User: The target is the probable 3-mercaptopyruvate sulfurtransferase Tum1 from Schizosaccharomyces pombe.

Target sequence: MFSVGKKISFILPIKGVLQKLKDNAQKTVLLDATWYLPTDTKNGKKEYLESRLPGAQYFDIDEAKDHKNPLPHMLPPADEFASYVGKLGIDRNTNVIIYDRKGFFSSPRVFWTFKVFGHEHVFLFPNAFNAWKTEGLELETGEPRTPKPVVYEGAKLNKDLVASFDDIVKVIESPDAAGVHIVDARAHERFLGNVPESRPGLASGHIPTSINIPFTETTAAGITAPKPEEDLEKVFSSHGLTDKSVPIITSCGSGVTASVLFAALKECGFKDVRVYDESWSGYGKRANEDSSLLATGP

Starting minibinder: DKYVRIRISGVDPELLRKFAEEVIRIAEKYGVKVEIYVDGDTIEITLRGLSEETAEWLIFELRWLAYELDIKVEVEFRKE

The predicted pose of the binder on its target:
Amino acid sequence: MFSVGKKISFILPIKGVLQKLKDNAQKTVLLDATWYLPTDTKNGKKEYLESRLPGAQYFDIDEAKDHKNPLPHMLPPADEFASYVGKLGIDRNTNVIIYDRKGFFSSPRVFWTFKVFGHEHVFLFPNAFNAWKTEGLELETGEPRTPKPVVYEGAKLNKDLVASFDDIVKVIESPDAAGVHIVDARAHERFLGNVPESRPGLASGHIPTSINIPFTETTAAGITAPKPEEDLEKVFSSHGLTDKSVPIITSCGSGVTASVLFAALKECGFKDVRVYDESWSGYGKRANEDSSLLATGP
Amino acid sequence: DKYVRIRISGVDPELLRKFAEEVIRIAEKYGVKVEIYVDGDTIEITLRGLSEETAEWLIFELRWLAYELDIKVEVEFRKE
């Protein structure tokens, strides 16, 4: 059960972050989830090793994945997730506060990953570095702290937060009966099918019945934070998303920016939101082989 | 006087036009001025009237757009 619909937000300002860090009753771990585009010369792990929020551990999206799956960024098996986060000193009762250096870009993917495996004490800290420095707080440099590994028990994939290819097919075969919105976070021209896909073997276009909300429509300038809730509601309603009880499946290229939409929708109180983890990386391959799966244009 | 400059060459003209249209839309989002110069198969787009902070935001969004559209771009930020 996702609890975002209560008045307590999972998106924390610095004051909320500092309160949780001071709380001696429950362990809190900061996660640096910085990830850069494949075309970027920057490296998130390298930057983390140079400086980080004090005590932060690094969560590597490219390491914490299904290594047996050729698709990018696929969720790891539950036992591998548990082993990975346990090595970071995280057990089921640990408060996990996730940031990335851009602010609100790759951290929602890690947030979603924790939620998928049943971790309820997970939060997002957008614009973390700027907020930290504005408070006059120091960054940690030098060798990162090595956490004591712990056992993470009870990791189990929550199917209510993940959409499969079969789930997508059911929606497009009977769109009115399904009553589900598929929302595509990709750039408008990719959605329309007007540009070739950079990965070979992928059709150009979108999932039939889907609507396009490029993820940057939900972020503040610079992708530093989500827009305020009032503005998010305007973005979603302008695309016909007004009934918060209607199920939504988010998609993108590989599941990273679909998770930005996931977090934005949950912040606005949408009750049933899933991420299609394969996204276009998997679907586009199938659509290249079966044109009934492909739509182009508006 | 600060600017962000984008240079693109060797790209299909129709895709280049669409990229330029998206750059203009992004520039309007940040309230910056756009100058476009065409020299053969090269387009040079210059964005002016911005702070260093705005430049960082623009450069990231422009690189994301280029990645999404499979366009190789050269992006620079300069004072003067």

Model: Every structure and every effect on binding described here comes from computation rather than experiment.

User: What does Lys18Tyr + Glu22Asn + Phe60Trp + Trp64Leu do to the binder?

Model: This step is predicted to be neutral, leaving the design as poor as before. The changes swap two charged residues in helix 1 for uncharged ones and redistribute hydrophobic bulk in helix 2. Neither version is placed reliably on the target, so there are no contacts to compare. The starting design stays.

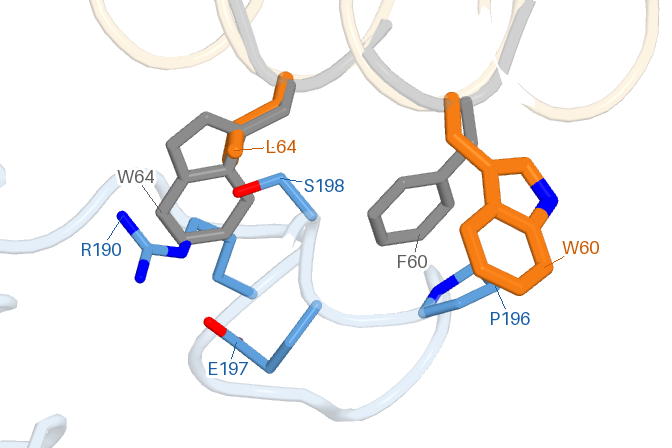
Binder changes Trp64Leu and Phe60Trp near target Arg190, Pro196 and Glu197, with the old binder overlaid on the new pose, old side chains gray, new ones orange and target residues blue. The close-ups each come from a single predicted structure, whose polar contacts are dashed; only those that persist from model to model count as bonds in the text.

User: What about Glu53Asp + Thr54Leu + Glu61Tyr + Asp70Gly?

Model: Together they are predicted to be very helpful, giving the best design so far. The binder now has a defined position on the target. In helix 2, Tyr61 rests against target Thr216, while Asp53 and Leu54 graze target Gly222. The binder's loop residue Gly70 makes no lasting contact. An aromatic ring may cover threonine's methyl group better than a charged glutamate can, but no single change can be given the credit.

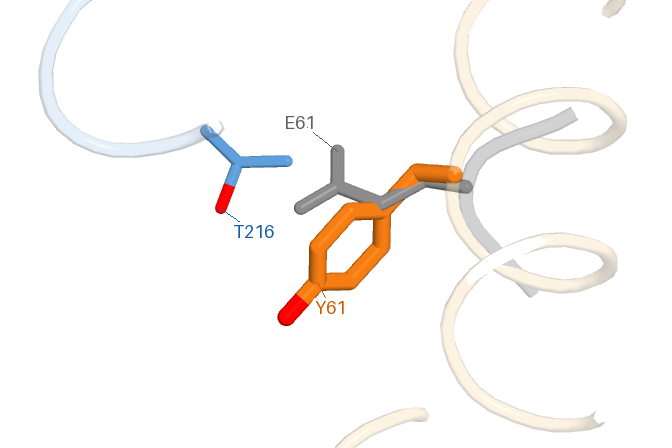
Binder change Glu61Tyr beside target Thr216.

User: How does Glu22Leu + Leu54Thr compare with that?

Model: It is predicted to be harmful and is dropped. Binder position 22, in helix 1, stays off the target with either side chain. Thr54 gives up leucine's light touch on target Gly222, and binder Trp57 loses its packing against the same glycine. That loss may explain the result, though either change could be responsible.

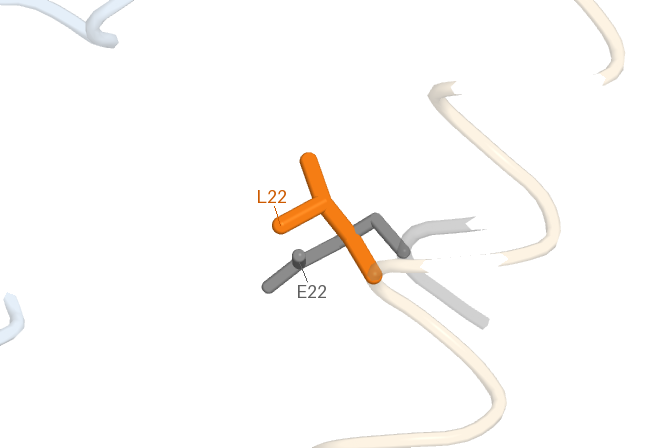
Binder change Glu22Leu, with no target residue near enough to draw.

User: And Asp53Tyr alone?

Model: This change is predicted to be harmful, so Asp53 stays. Where aspartate only brushes target Gly222, tyrosine lies against target Asn130, Gly222 and Ile223 and hydrogen bonds to target Asn127 and the Ile223 backbone. At the other end of helix 2, however, binder Leu69 loses contact with target Val195. The larger ring may shift how the helix sits, so local gains need not improve the whole interface.

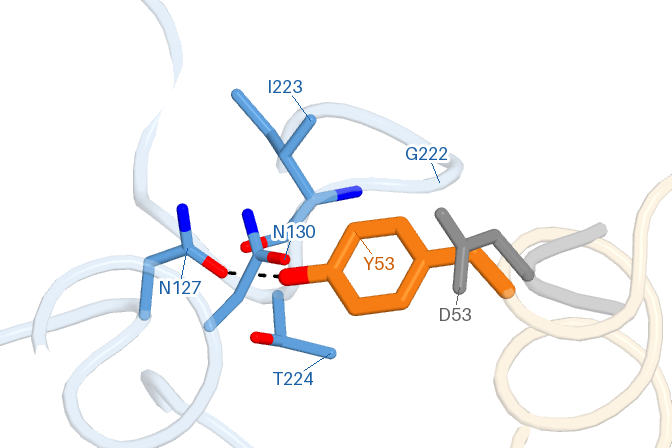
Binder change Asp53Tyr among target Asn127, Asn130, Gly222 and Ile223.

User: What happens with Asp41Gly + Asp53Tyr?

Model: The pair is predicted to be very harmful and is discarded. Beforehand, the binder's loop residue Asp41 has no stable target contact and Asp53 just reaches target Gly222. Afterwards, the whole binder's placement is uncertain. A more flexible loop might compound the tyrosine's effect, but the contacts do not show why the drop is so large.

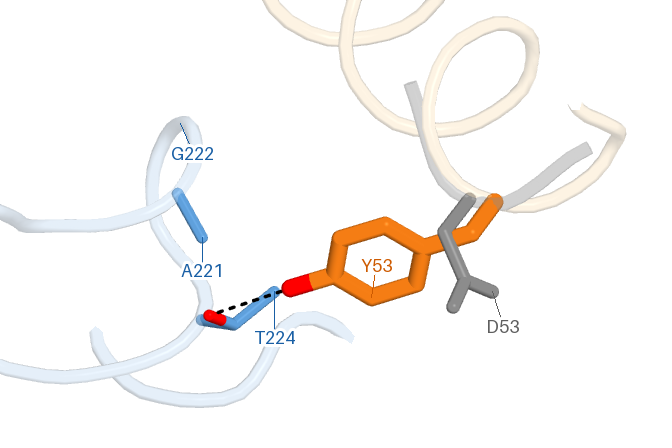
Binder change Asp53Tyr with target Ala221, Gly222 and Thr224.

User: How about Gly40Asn + Asp41Gly + Leu54Thr + Val75Ile?

Model: This combination is predicted to be helpful and becomes the best design so far. None of the new binder residues steadily touches the target, whether in the loop at 40 and 41, helix 2 at 54 or strand 4 at 75. Binder Leu15 gains packing against target Glu189, while binder positions 54, 68 and 69 lose contact with target Gly222, Arg186 and Val195, respectively.

The benefit may be indirect, perhaps through a small adjustment of the fold. Asp41Gly and Leu54Thr both appear in earlier harmful pairs, so a combination's outcome is no verdict on each member.

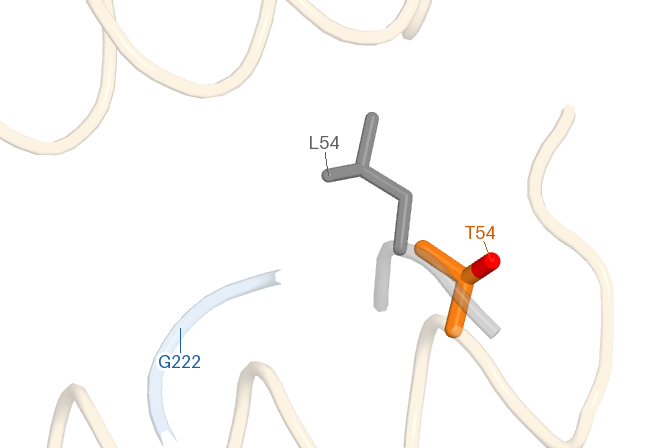
Binder change Leu54Thr near target Gly222.

User: What is the effect of Tyr30Val + Trp64Lys + Glu68Ala?

Model: The step is predicted to be very harmful and is not kept. In the best design so far, binder Tyr30 in helix 1 touches target Ala221. In helix 2, Trp64 nestles among target Leu37, Ala187, Phe215 and Thr216, and Glu68 forms a salt bridge with target Arg190 and a hydrogen bond to the backbone of target Ala187.

With the changes, no dependable binding arrangement remains. Lysine brings charge to a largely nonpolar patch, alanine cannot make glutamate's polar bonds, and valine has less reach than tyrosine. Any of these could contribute.

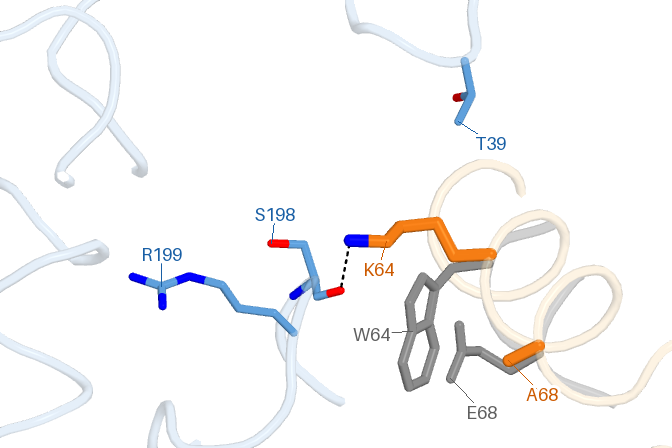
Binder changes Trp64Lys and Glu68Ala near target Thr39, Ser198 and Arg199, with the old binder overlaid on the new pose.

User: And Glu56Asp + Tyr61His?

Model: These helix 2 changes are predicted to be harmful, and neither is retained. Binder Asp56 preserves the salt bridge to target Lys102, and His61 still meets target Thr216. Elsewhere, binder Tyr30 gains contact with target Gly222 and binder Leu69 with target Val195, but packing is lost between binder Leu15 and target Glu189 and between binder Glu68 and target Arg190. The shorter side chains may keep their partners at the cost of a poorer overall fit.

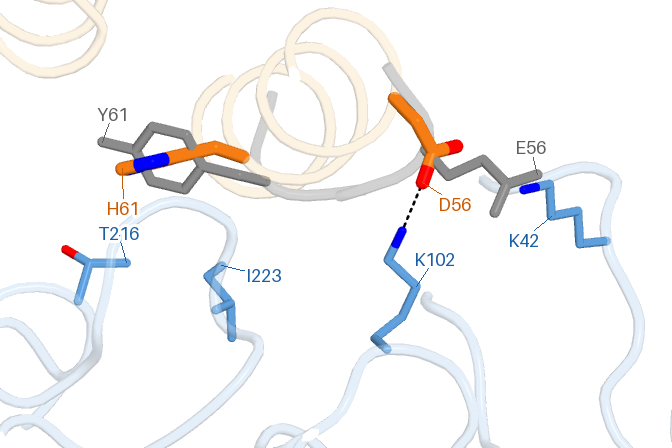
Binder changes Tyr61His and Glu56Asp with target Lys102, Thr216 and Ile223.

User: What does Val32Ile + Asp39Glu + Thr42Lys do?

Model: It is predicted to be slightly helpful, making this the best design so far. These binder positions lie in a loop, strand 2 and strand 3, respectively, and none holds a target contact before or after. The contacts do not explain the small gain.

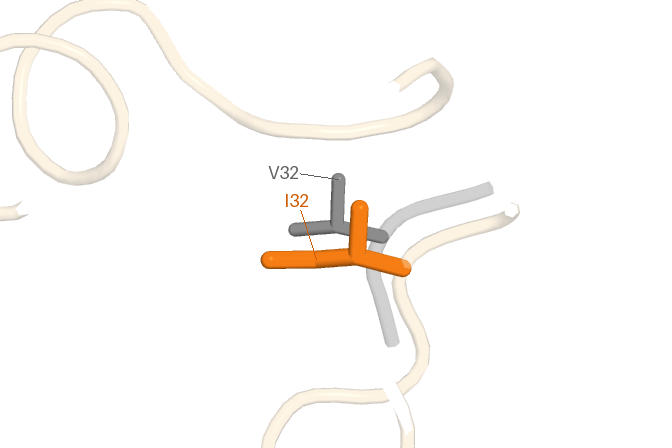
Binder change Val32Ile, with no target residue within drawing distance.

User: How does Asp12Asn + Lys29Glu + Tyr67Trp fare?

Model: The changes are predicted to be harmless, but bring no clear gain and are left out. Binder loop position 12 still grazes target Asn194, and position 29 in helix 1 stays out of contact. In helix 2, tryptophan covers target Leu37, Pro38 and Thr39 as tyrosine does, suggesting that either ring suits this loop. Added salt bridges from binder Asp53 and Glu56 to target Lys133 and Lys102 yield no net benefit, even alongside a hydrogen bond from binder Arg63 to the backbone of target Thr39.

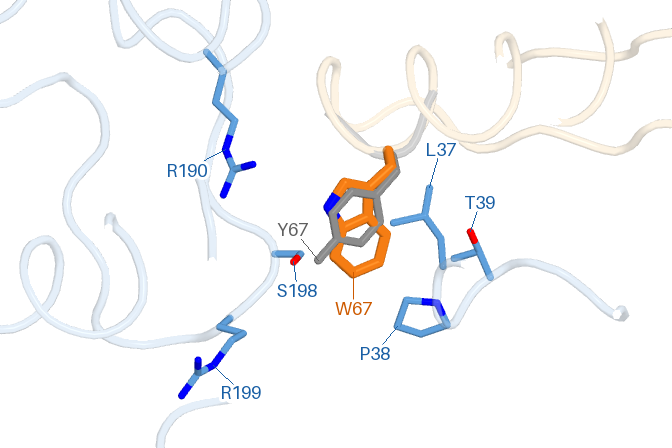
Binder change Tyr67Trp beside target Leu37, Pro38 and Thr39.

User: What about Tyr61Met + Tyr67Leu?

Model: This pair is predicted to be very harmful, so both tyrosines stay. Binder Tyr61 lies against target Thr216, and Tyr67 against target Leu37, Pro38 and Thr39. With both replaced, the binder no longer settles convincingly on the target. Hydrophobic character alone may be insufficient where a broad, flat ring fits, although the two positions' roles cannot be separated here.

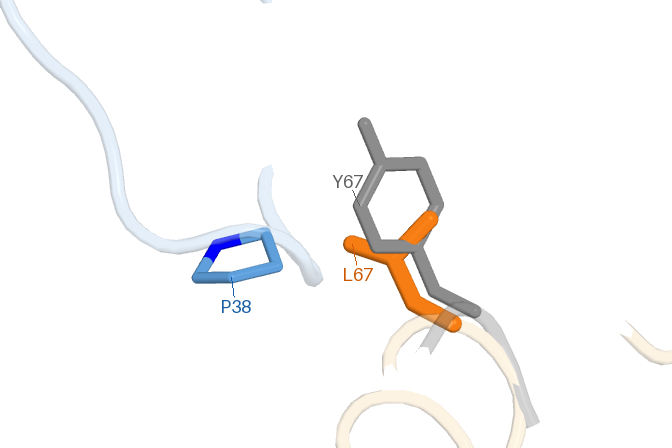
Binder change Tyr67Leu near target Pro38, with the old binder overlaid on the new pose.

User: And Val11Met + Asp53Tyr?

Model: The step is predicted to be harmless, and the best design so far stands. Binder loop position 11 has no persistent contact either way. Binder Asp53 lightly touches target Asn130 and Lys133, whereas Tyr53 packs against target Asn127 and Asn130 and hydrogen bonds to the former. Given its earlier harmful showing, tyrosine's effect seems to depend on the surrounding sequence.

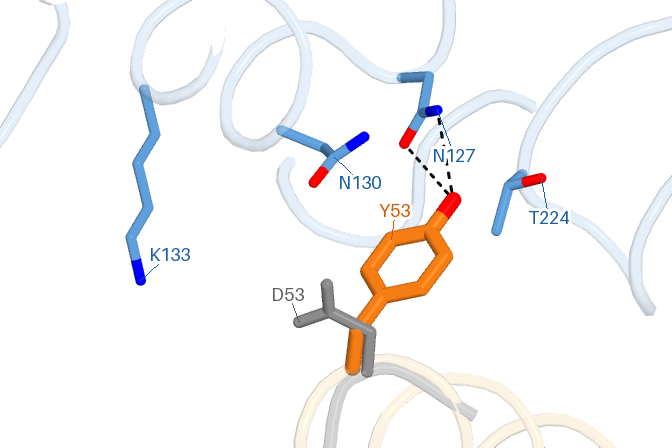
Binder change Asp53Tyr among target Asn127, Asn130 and Lys133.

User: What comes of Lys29Glu + Thr54Glu?

Model: Adding these glutamates is predicted to be harmless, though they are not carried forward. Neither helical binder position engages the target before or after. Target Lys102 gains a salt bridge with binder Glu56 and loses packing with binder Phe60, which may roughly cancel.

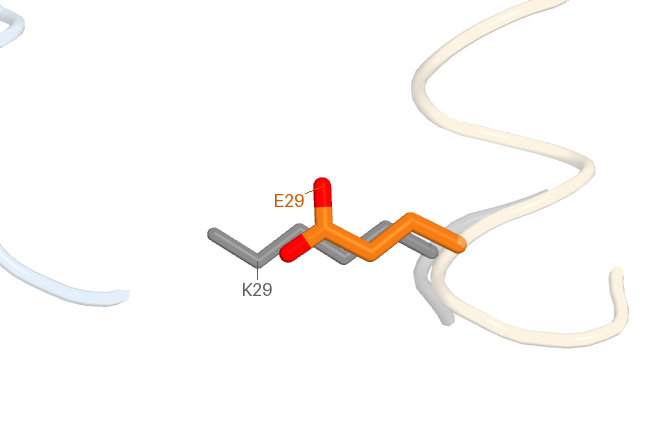
Binder change Lys29Glu, with no target residue close enough to show.

User: And Val11Met + Asp53Tyr + Leu69Met?

Model: This set is predicted to be harmless, leaving the best design so far in place. Binder Met11 stays off the target, and Tyr53 again replaces aspartate's light contacts with closer ones to target Asn127 and Asn130. In helix 2, Met69 only skims target Glu189 and Val195, where leucine packs against Glu189. Binder Glu56 gains its bridge to target Lys102, while binder Tyr67 loses target Pro38. The gains and losses appear to balance.

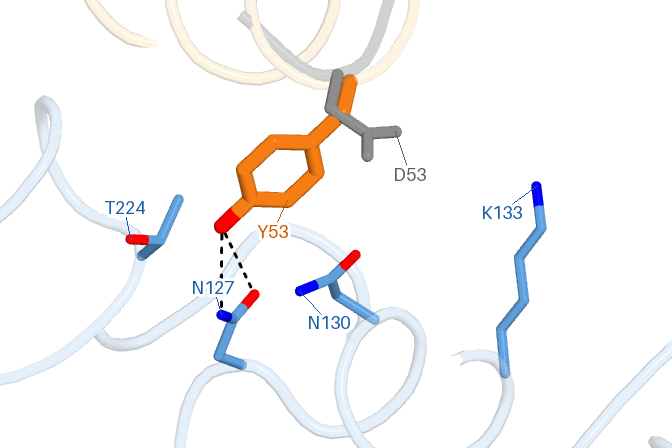
Binder change Asp53Tyr with target Asn127, Asn130, Lys133 and Thr224.

User: Which design is best overall?

Model: It is the one carrying Val32Ile + Asp39Glu + Gly40Asn + Asp41Gly + Thr42Lys + Glu53Asp + Glu61Tyr + Asp70Gly + Val75Ile, with position 54 back to threonine. Its interface is confidently modelled and predicted to be far better than the starting design's.

Final sequence: DKYVRIRISGVDPELLRKFAEEVIRIAEKYGIKVEIYVENGKIEITLRGLSEDTAEWLIFYLRWLAYELGIKVEIEFRKE

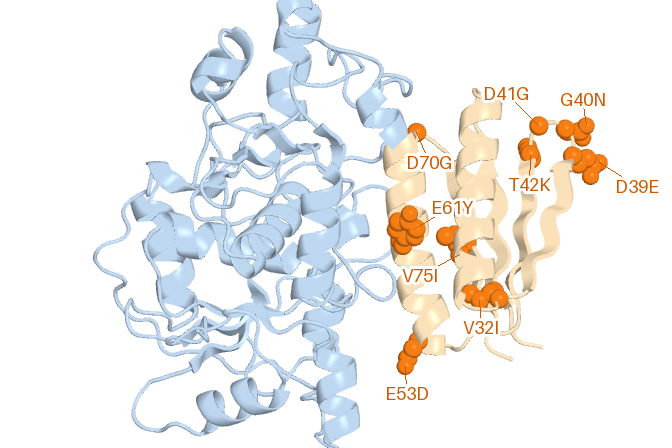
The whole final complex, with the target pale blue, the binder pale orange and side chains that differ from the start as orange spheres.

User: What does this target want from a binder?

Model: The predictions favor an aromatic face on binder helix 2. Trp57 covers target Ala221, Gly222 and Thr224; Phe60 meets target Tyr36, Lys102, Phe105 and Ile223; and Tyr61 rests on target Thr216. Trp64 occupies the patch around target Leu37, Phe105 and Phe215, while tyrosine or tryptophan at 67 covers the target loop from Leu37 to Thr39.

Beside that face, binder Glu68 pairs with target Arg190 and binder Lys18 with target Glu189, against which the binder's Leu15 and Leu69 also pack. Binder Arg63 lies against target Asp40. These roles rest on modelled contacts and combined changes, since none of these positions is changed alone.

The predictions disfavor replacing the binder's Tyr61 and Tyr67 together with nonaromatic residues, removing Tyr30, Trp64 and Glu68 together, or shortening side chains 56 and 61 together. They also give no reason to enlarge binder position 53, where tyrosine's extra contacts bring no gain over aspartate.